Client: The target is a DUF5340 family protein from Anthocerotibacteraceae, possibly a single domain of it: MQHMPVPAPILYETLLALLEQQTMDRATREDPKSVSQVQEVIRTLRKALALQKQMEEHWTTQGFLIDHRWS

The starting antibody Fv, numbered sequentially along each chain, is: VH: QVQLQQSGAEVKKPGESLKISCKGSGYDDDDLAFGWVRQMPGKGLEWMGIIDLLFNEIRYSPSFQGQVTISADKSISTAYMQWSSLKASDTAMYYCARAEPLGYTLSGNKFSIALEIWGQGTMVTVSS VL: DIQMTQSPSTLSASVGDRVTITCRASQSISYRLAWYQQKPGKAPKLLIYQASIRQSGVPSRFSGSESGTEFTLTISSLQPDDFATYYCQQAYSSPWTFGQGTKLEIK

Consultant: All structures and outcomes here are computed, and no experiment backs them.

Client: The first trial changes heavy phenylalanine 55 to serine and light tyrosine 31 to leucine. What happens?

Consultant: The pair is predicted to be harmless, with no net gain, so the parent stays. Heavy Ser55 gives up the ring's contacts with target Arg46, Leu49, Ala50 and Lys53. Light Leu31 keeps target Asp25 and Thr28 and reaches Arg29, but loses Met24 and a hydrogen bond. New contacts elsewhere may compensate.

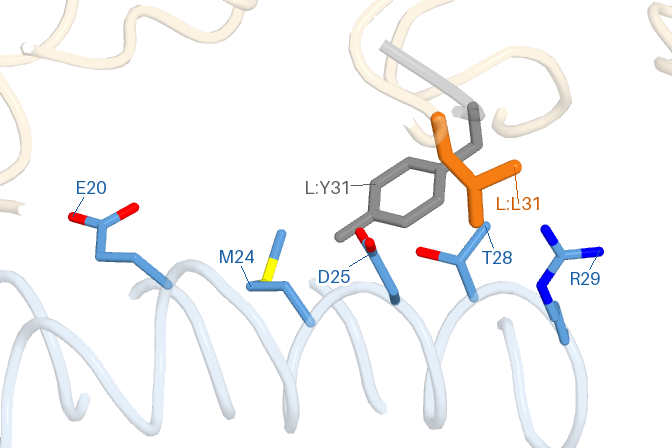
Light tyrosine 31 to leucine near target Met24, Asp25, Thr28 and Arg29, with the old side chain gray, the new one orange and the target blue. Only one of the repeated predictions is pictured each time, with dashes for its possible hydrogen bonds; the description keeps to bonds found in a majority of the models.

Client: What about heavy leucine 102 to phenylalanine with light serine 52 to leucine?

Consultant: This comes out ahead in the prediction and becomes the parent. In CDR-L2, Leu52 rests against target Thr28, where serine had no steady contact, and light Arg32 gains a salt bridge to target Glu20. These gains plausibly outweigh the loss in CDR-H3, where position 102 gives up its backbone hydrogen bond to target Arg46.

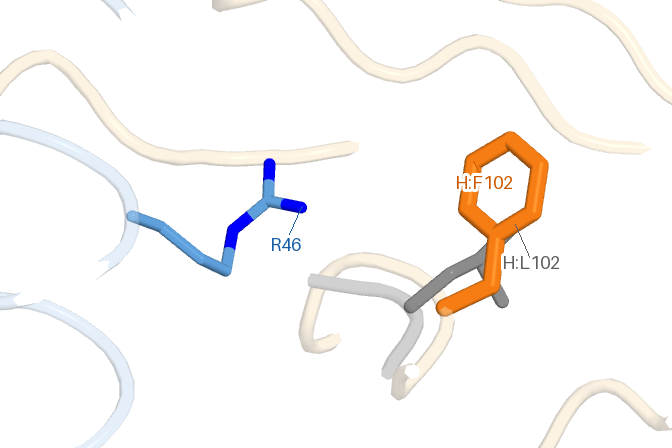
Heavy leucine 102 to phenylalanine beside target Arg46.

Client: And heavy aspartate 29 to arginine with heavy threonine 105 to methionine?

Consultant: They are predicted to be tolerated, leaving the parent in place. Heavy Arg29 brings a like charge near target Arg43, and Met105 loses threonine's contact with target Gln21. A new salt bridge from light Arg32 to target Asp25 may offset that.

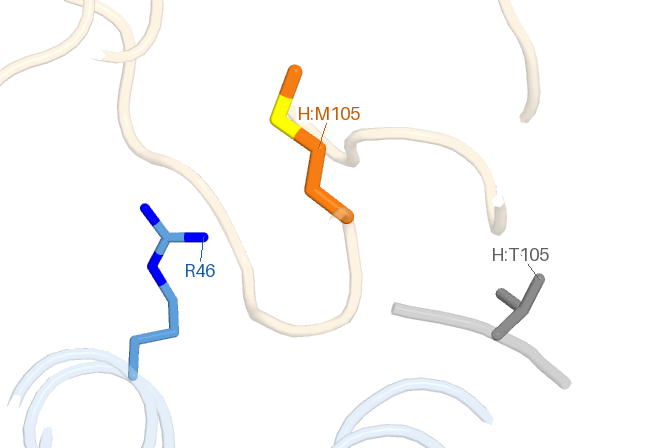
Heavy threonine 105 to methionine with target Arg46, the old binder overlaid on the new pose.

Client: How do heavy aspartate 30 to asparagine and light leucine 52 to asparagine fare?

Consultant: The predicted effect is strongly negative, and both are dropped. Neutral heavy Asn30 loses a salt bridge to target Lys47, while polar light Asn52 only grazes target Thr28. Both chains give up contacts at once, so either mutation could be responsible.

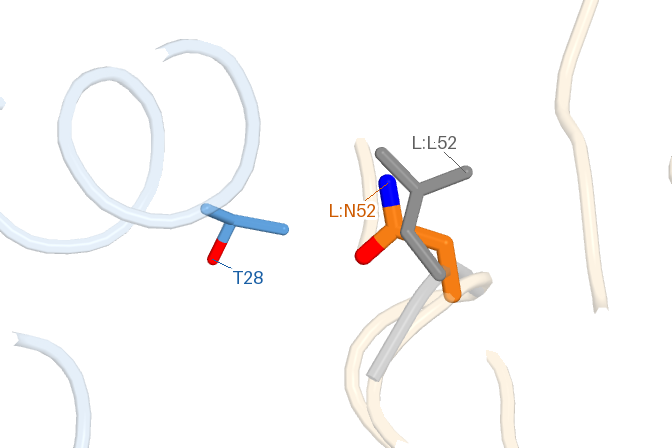
Light leucine 52 to asparagine beside target Thr28.

Client: Take heavy proline 101 to isoleucine, threonine 105 to serine and alanine 114 to leucine, plus light tyrosine 31 to leucine.

Consultant: The set is predicted to be advantageous, and all four carry forward. Heavy Ile101 still lies against target Arg46, and both its backbone and that of Gly103 now hydrogen bond to that arginine. Replacing a rigid proline may let the loop settle differently. Heavy Ser105 bonds to target Glu13, and Phe102 meets target Gln39 and Ile42. Light Leu31 covers the same residues as the tyrosine, and heavy Leu114 makes no lasting target contact.

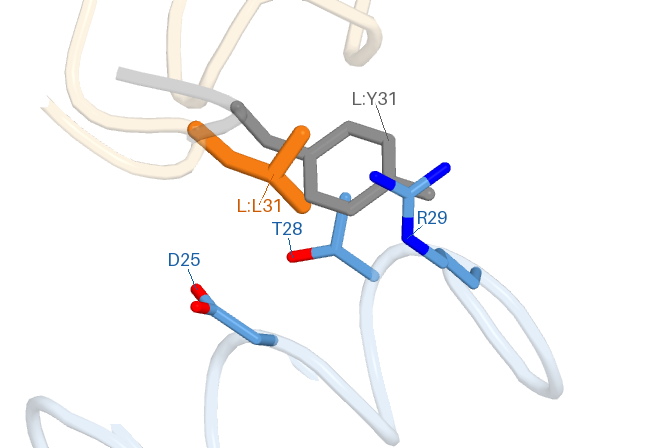
Light tyrosine 31 to leucine against target Asp25, Thr28 and Arg29.

Client: What of heavy leucine 54 to alanine with heavy phenylalanine 55 to leucine?

Consultant: The predicted effect is neutral, so the parent is unchanged. In CDR-H2, the small Ala54 hardly reaches target Arg46 and Ala50. Leu55 loses Arg46 but still covers target Leu49, Ala50 and Lys53, which may be enough nonpolar contact.

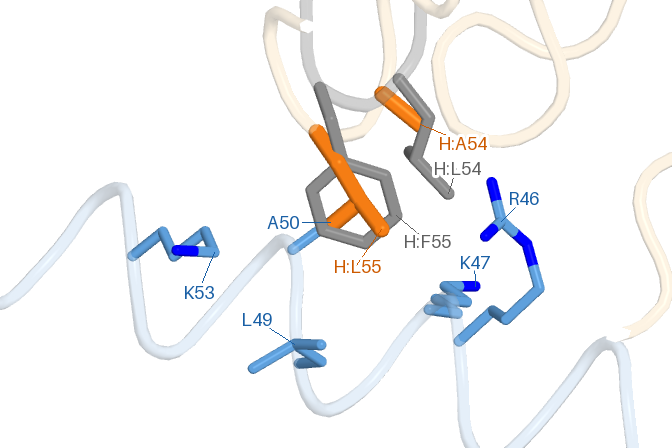
Heavy leucine 54 to alanine and phenylalanine 55 to leucine near target Arg46, Leu49, Ala50 and Lys53.

Client: Suppose we change heavy aspartate 31 to tyrosine, leucine 54 to methionine and phenylalanine 55 to tryptophan, and light glutamine 50 to histidine.

Consultant: That comes out far behind in the prediction and is discarded. Heavy Tyr31 loses the salt bridge to target Arg46, Met54 shifts from Arg46 to Lys47, and Trp55 leaves Lys53. Light His50 keeps target Met24 but loses hydrogen bonds to Asp25 and Thr28. The combined loss of polar contacts is a plausible cause.

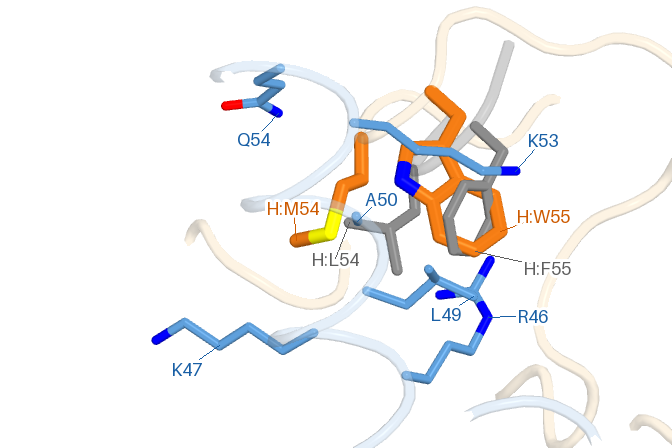
Heavy leucine 54 to methionine and phenylalanine 55 to tryptophan near target Arg46, Lys47, Leu49 and Ala50.

Client: And heavy phenylalanine 55 to glutamate with heavy phenylalanine 102 to asparagine?

Consultant: These are predicted to be harmful, so the parent stands. Heavy Glu55 forms a salt bridge with target Arg46 but abandons Leu49, Ala50 and Lys53. Asn102 retains target Gln39 and loses Ile42. One added charge pair apparently cannot replace what two rings covered.

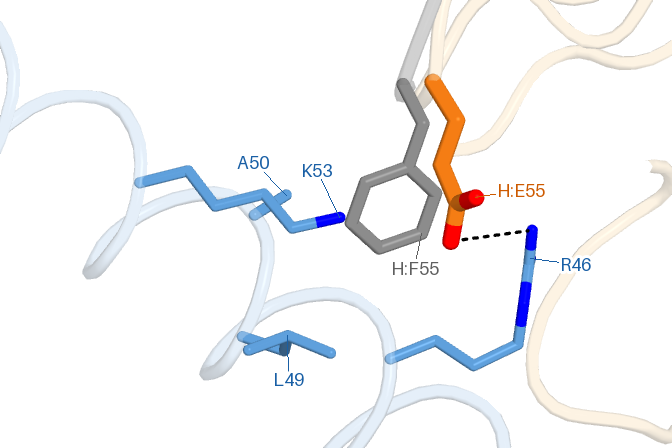
Heavy phenylalanine 55 to glutamate near target Arg46, Leu49, Ala50 and Lys53.

Client: How about heavy phenylalanine 55 to tryptophan with heavy serine 112 to histidine?

Consultant: The predicted effect is negative, and neither is kept. Heavy Trp55 and its neighbor Leu54 both lose target Arg46. His112 keeps one hydrogen bond to target Glu20 but loses the backbone bond serine made. The larger rings may fit less well here.

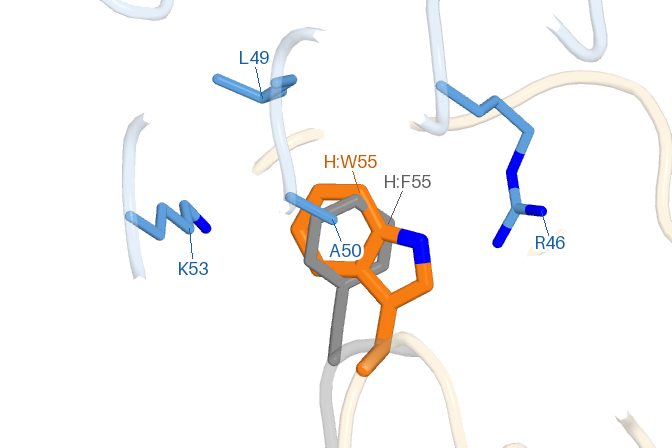
Heavy phenylalanine 55 to tryptophan near target Arg46, Leu49, Ala50 and Lys53.

Client: What follows from heavy phenylalanine 55 to isoleucine and heavy isoleucine 101 to leucine?

Consultant: The design falls behind the parent in the prediction and is set aside. Heavy Ile55 merely brushes target Arg46 and Ala50. Leu101 still touches Arg46, but both backbone hydrogen bonds, from positions 101 and 103, disappear. Isoleucine's branching near the backbone may help shape that loop.

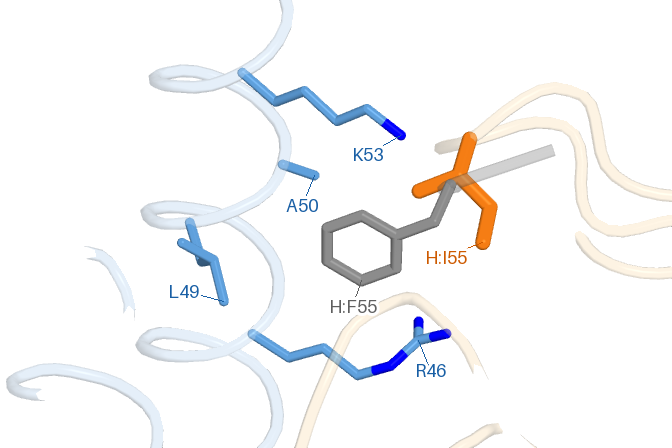
Heavy phenylalanine 55 to isoleucine near target Arg46, Leu49, Ala50 and Lys53.

Client: Consider heavy aspartate 31 to asparagine with light tyrosine 49 to isoleucine.

Consultant: Both together are predicted to be tolerated, without displacing the parent. Heavy Asn31 loses the salt bridge to target Arg46, but heavy Asp30 gains one to target Lys47, perhaps in compensation. Light position 49, in the framework, has little target contact either way.

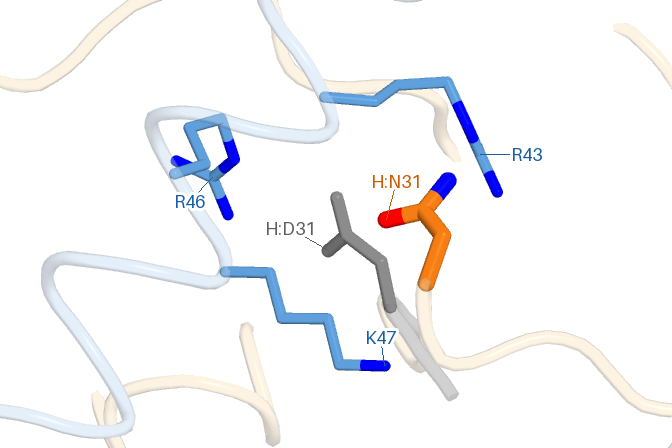
Heavy aspartate 31 to asparagine near target Arg43, Arg46 and Lys47.

Client: And light tyrosine 49 to arginine with light leucine 52 to glutamate?

Consultant: They are predicted to be damaging and go no further. Light Arg49 gains a hydrogen bond to target Ser36, and Glu52 still meets target Thr28, so their own contacts don't explain it. Elsewhere, hydrogen bonds are lost from heavy Ser112 to target Glu20 and from light Gln50 to target Asp25.

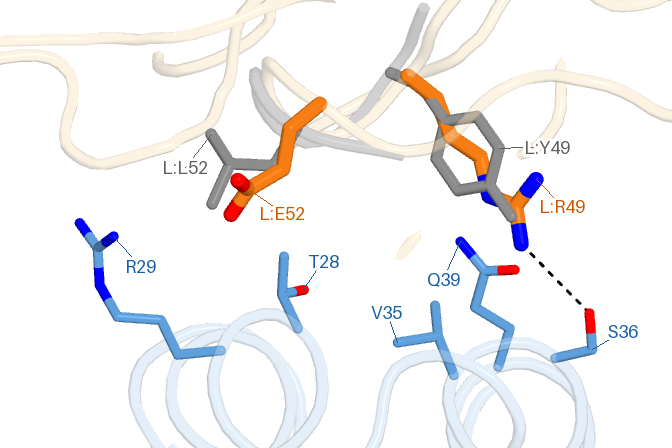
Light tyrosine 49 to arginine and leucine 52 to glutamate near target Thr28, Val35, Ser36 and Gln39.

Client: What about heavy phenylalanine 102 to leucine and serine 105 to threonine, with light leucine 31 to threonine and leucine 52 to phenylalanine?

Consultant: The prediction puts this behind, so the parent remains. Heavy Leu102 loses target Ile42, and Thr105 loses the bond to target Glu13. Light Thr31 keeps target Thr28 but not Asp25 or Arg29, while Phe52 reaches nothing new. Several small losses probably add up.

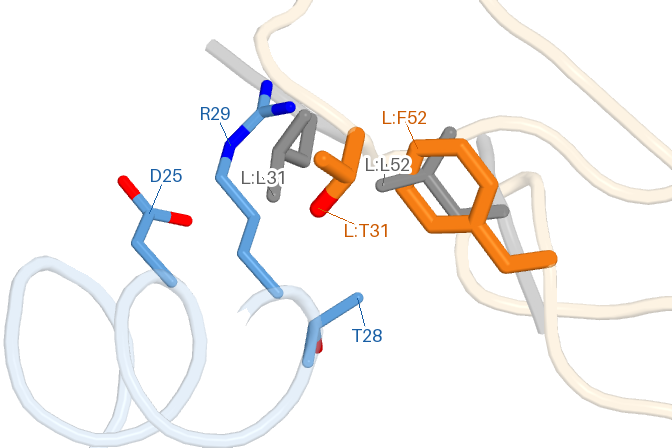
Light leucine 31 to threonine and leucine 52 to phenylalanine near target Asp25, Thr28 and Arg29.

Client: On the heavy chain, take aspartate 30 to asparagine, leucine 54 to isoleucine, serine 105 to valine and phenylalanine 111 to threonine.

Consultant: The combination is predicted to be harmful and is not adopted. Heavy Val105 lacks the hydroxyl that bonded to target Glu13, and Ile54 draws back from target Arg46 and Ala50. Positions 30 and 111 had only faint contacts in this parent, so the other two are likelier causes.

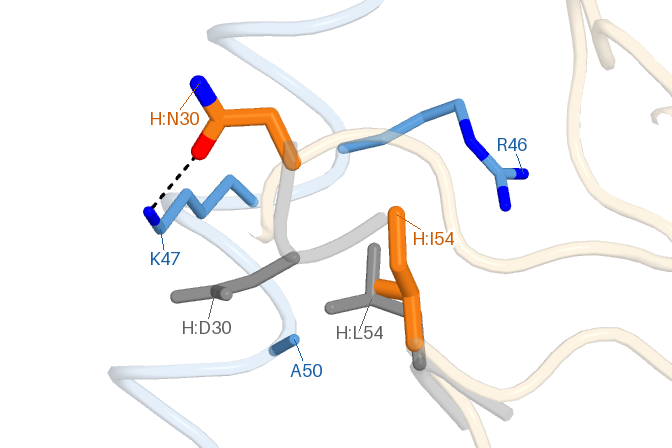
Heavy aspartate 30 to asparagine and leucine 54 to isoleucine near target Arg46, Lys47 and Ala50.

Client: How do heavy phenylalanine 102 to tyrosine and tyrosine 104 to threonine do alongside light arginine 32 to proline and isoleucine 53 to phenylalanine?

Consultant: They are predicted to be severely damaging, and the parent holds. Light Pro32 loses arginine's salt bridges to target Glu20 and Asp25, probably the greatest cost. Light Phe53 trades target Thr28 and Val35 for Pro32, and heavy Thr104 scarcely reaches target Leu49. Heavy Tyr102's new hydrogen bond to target Gln39 does not rescue the set.

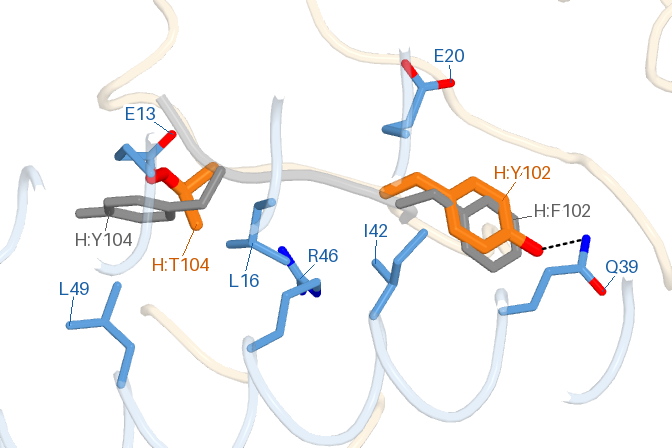
Heavy phenylalanine 102 to tyrosine and tyrosine 104 to threonine near target Glu20, Gln39, Ile42 and Leu49.

Client: And light serine 30 to glycine with light tyrosine 92 to glutamine?

Consultant: The predicted effect is positive, and both are kept. In CDR-L3, Gln92 hydrogen bonds to target Gln21, where tyrosine had no steady contact, and light Arg32 bonds to Gln21 too. Light Gly30 only skims target Asp25, as serine did, but its flexibility may allow Leu31's new backbone bond to that aspartate.

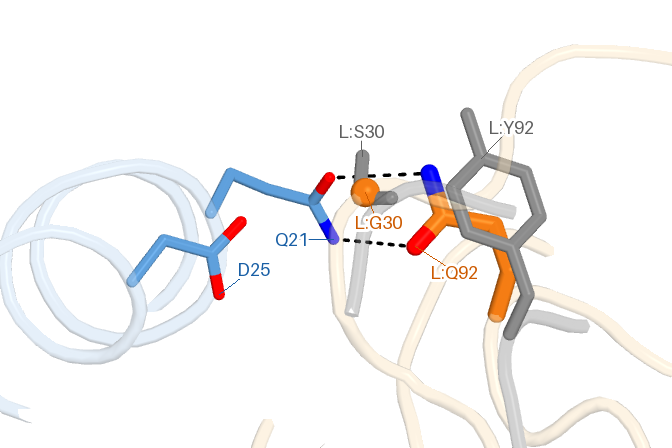
Light serine 30 to glycine and tyrosine 92 to glutamine near target Gln21 and Asp25.

Client: Which design is best overall?

Consultant: That last one, which comes out far ahead of the start in the prediction, with a confidently modelled interface: VH: QVQLQQSGAEVKKPGESLKISCKGSGYDDDDLAFGWVRQMPGKGLEWMGIIDLLFNEIRYSPSFQGQVTISADKSISTAYMQWSSLKASDTAMYYCARAEIFGYSLSGNKFSILLEIWGQGTMVTVSS VL: DIQMTQSPSTLSASVGDRVTITCRASQSIGLRLAWYQQKPGKAPKLLIYQALIRQSGVPSRFSGSESGTEFTLTISSLQPDDFATYYCQQAQSSPWTFGQGTKLEIK

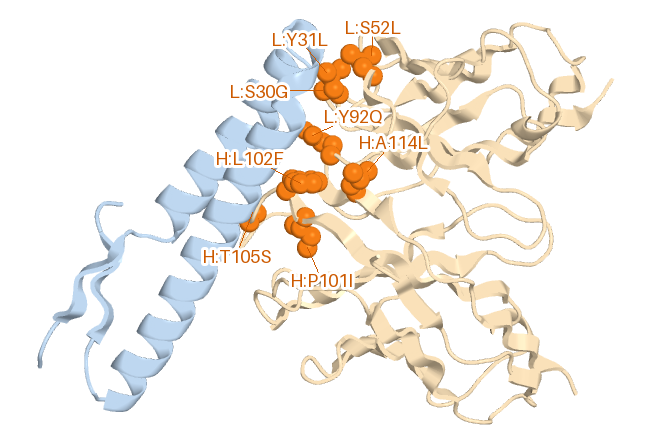
The final complex, target pale blue and binder pale orange, with side chains that differ from the start as orange spheres.

Client: What does this target want from a binder?

Consultant: The predictions favor surrounding target Arg46 with acidic heavy Asp31 and Asp52 and the backbones of Ile101 and Gly103, with heavy Glu100 pairing with target Arg43. They favor nonpolar cover from heavy Leu54, Phe55 and Tyr104 around target Leu49, Ala50 and Lys53, and from Phe102 over target Ile42.

Target Glu20, Gln21 and Asp25 suit positive or hydrogen-bonding partners: light Arg32, Gln50 and Gln92, and heavy Ser112. Around target Thr28, the preference is for aliphatic light Leu31, Leu52 and Ile53, with light Glu66 meeting target Arg29.

Since mutations came in groups, individual effects remain inferences. Still, the predictions disfavor designs that remove light Arg32 or Gln50, replace light Leu52, lose the backbone bonds to target Arg46, or put tryptophan, glutamate or isoleucine at heavy position 55, although serine and leucine are tolerated there.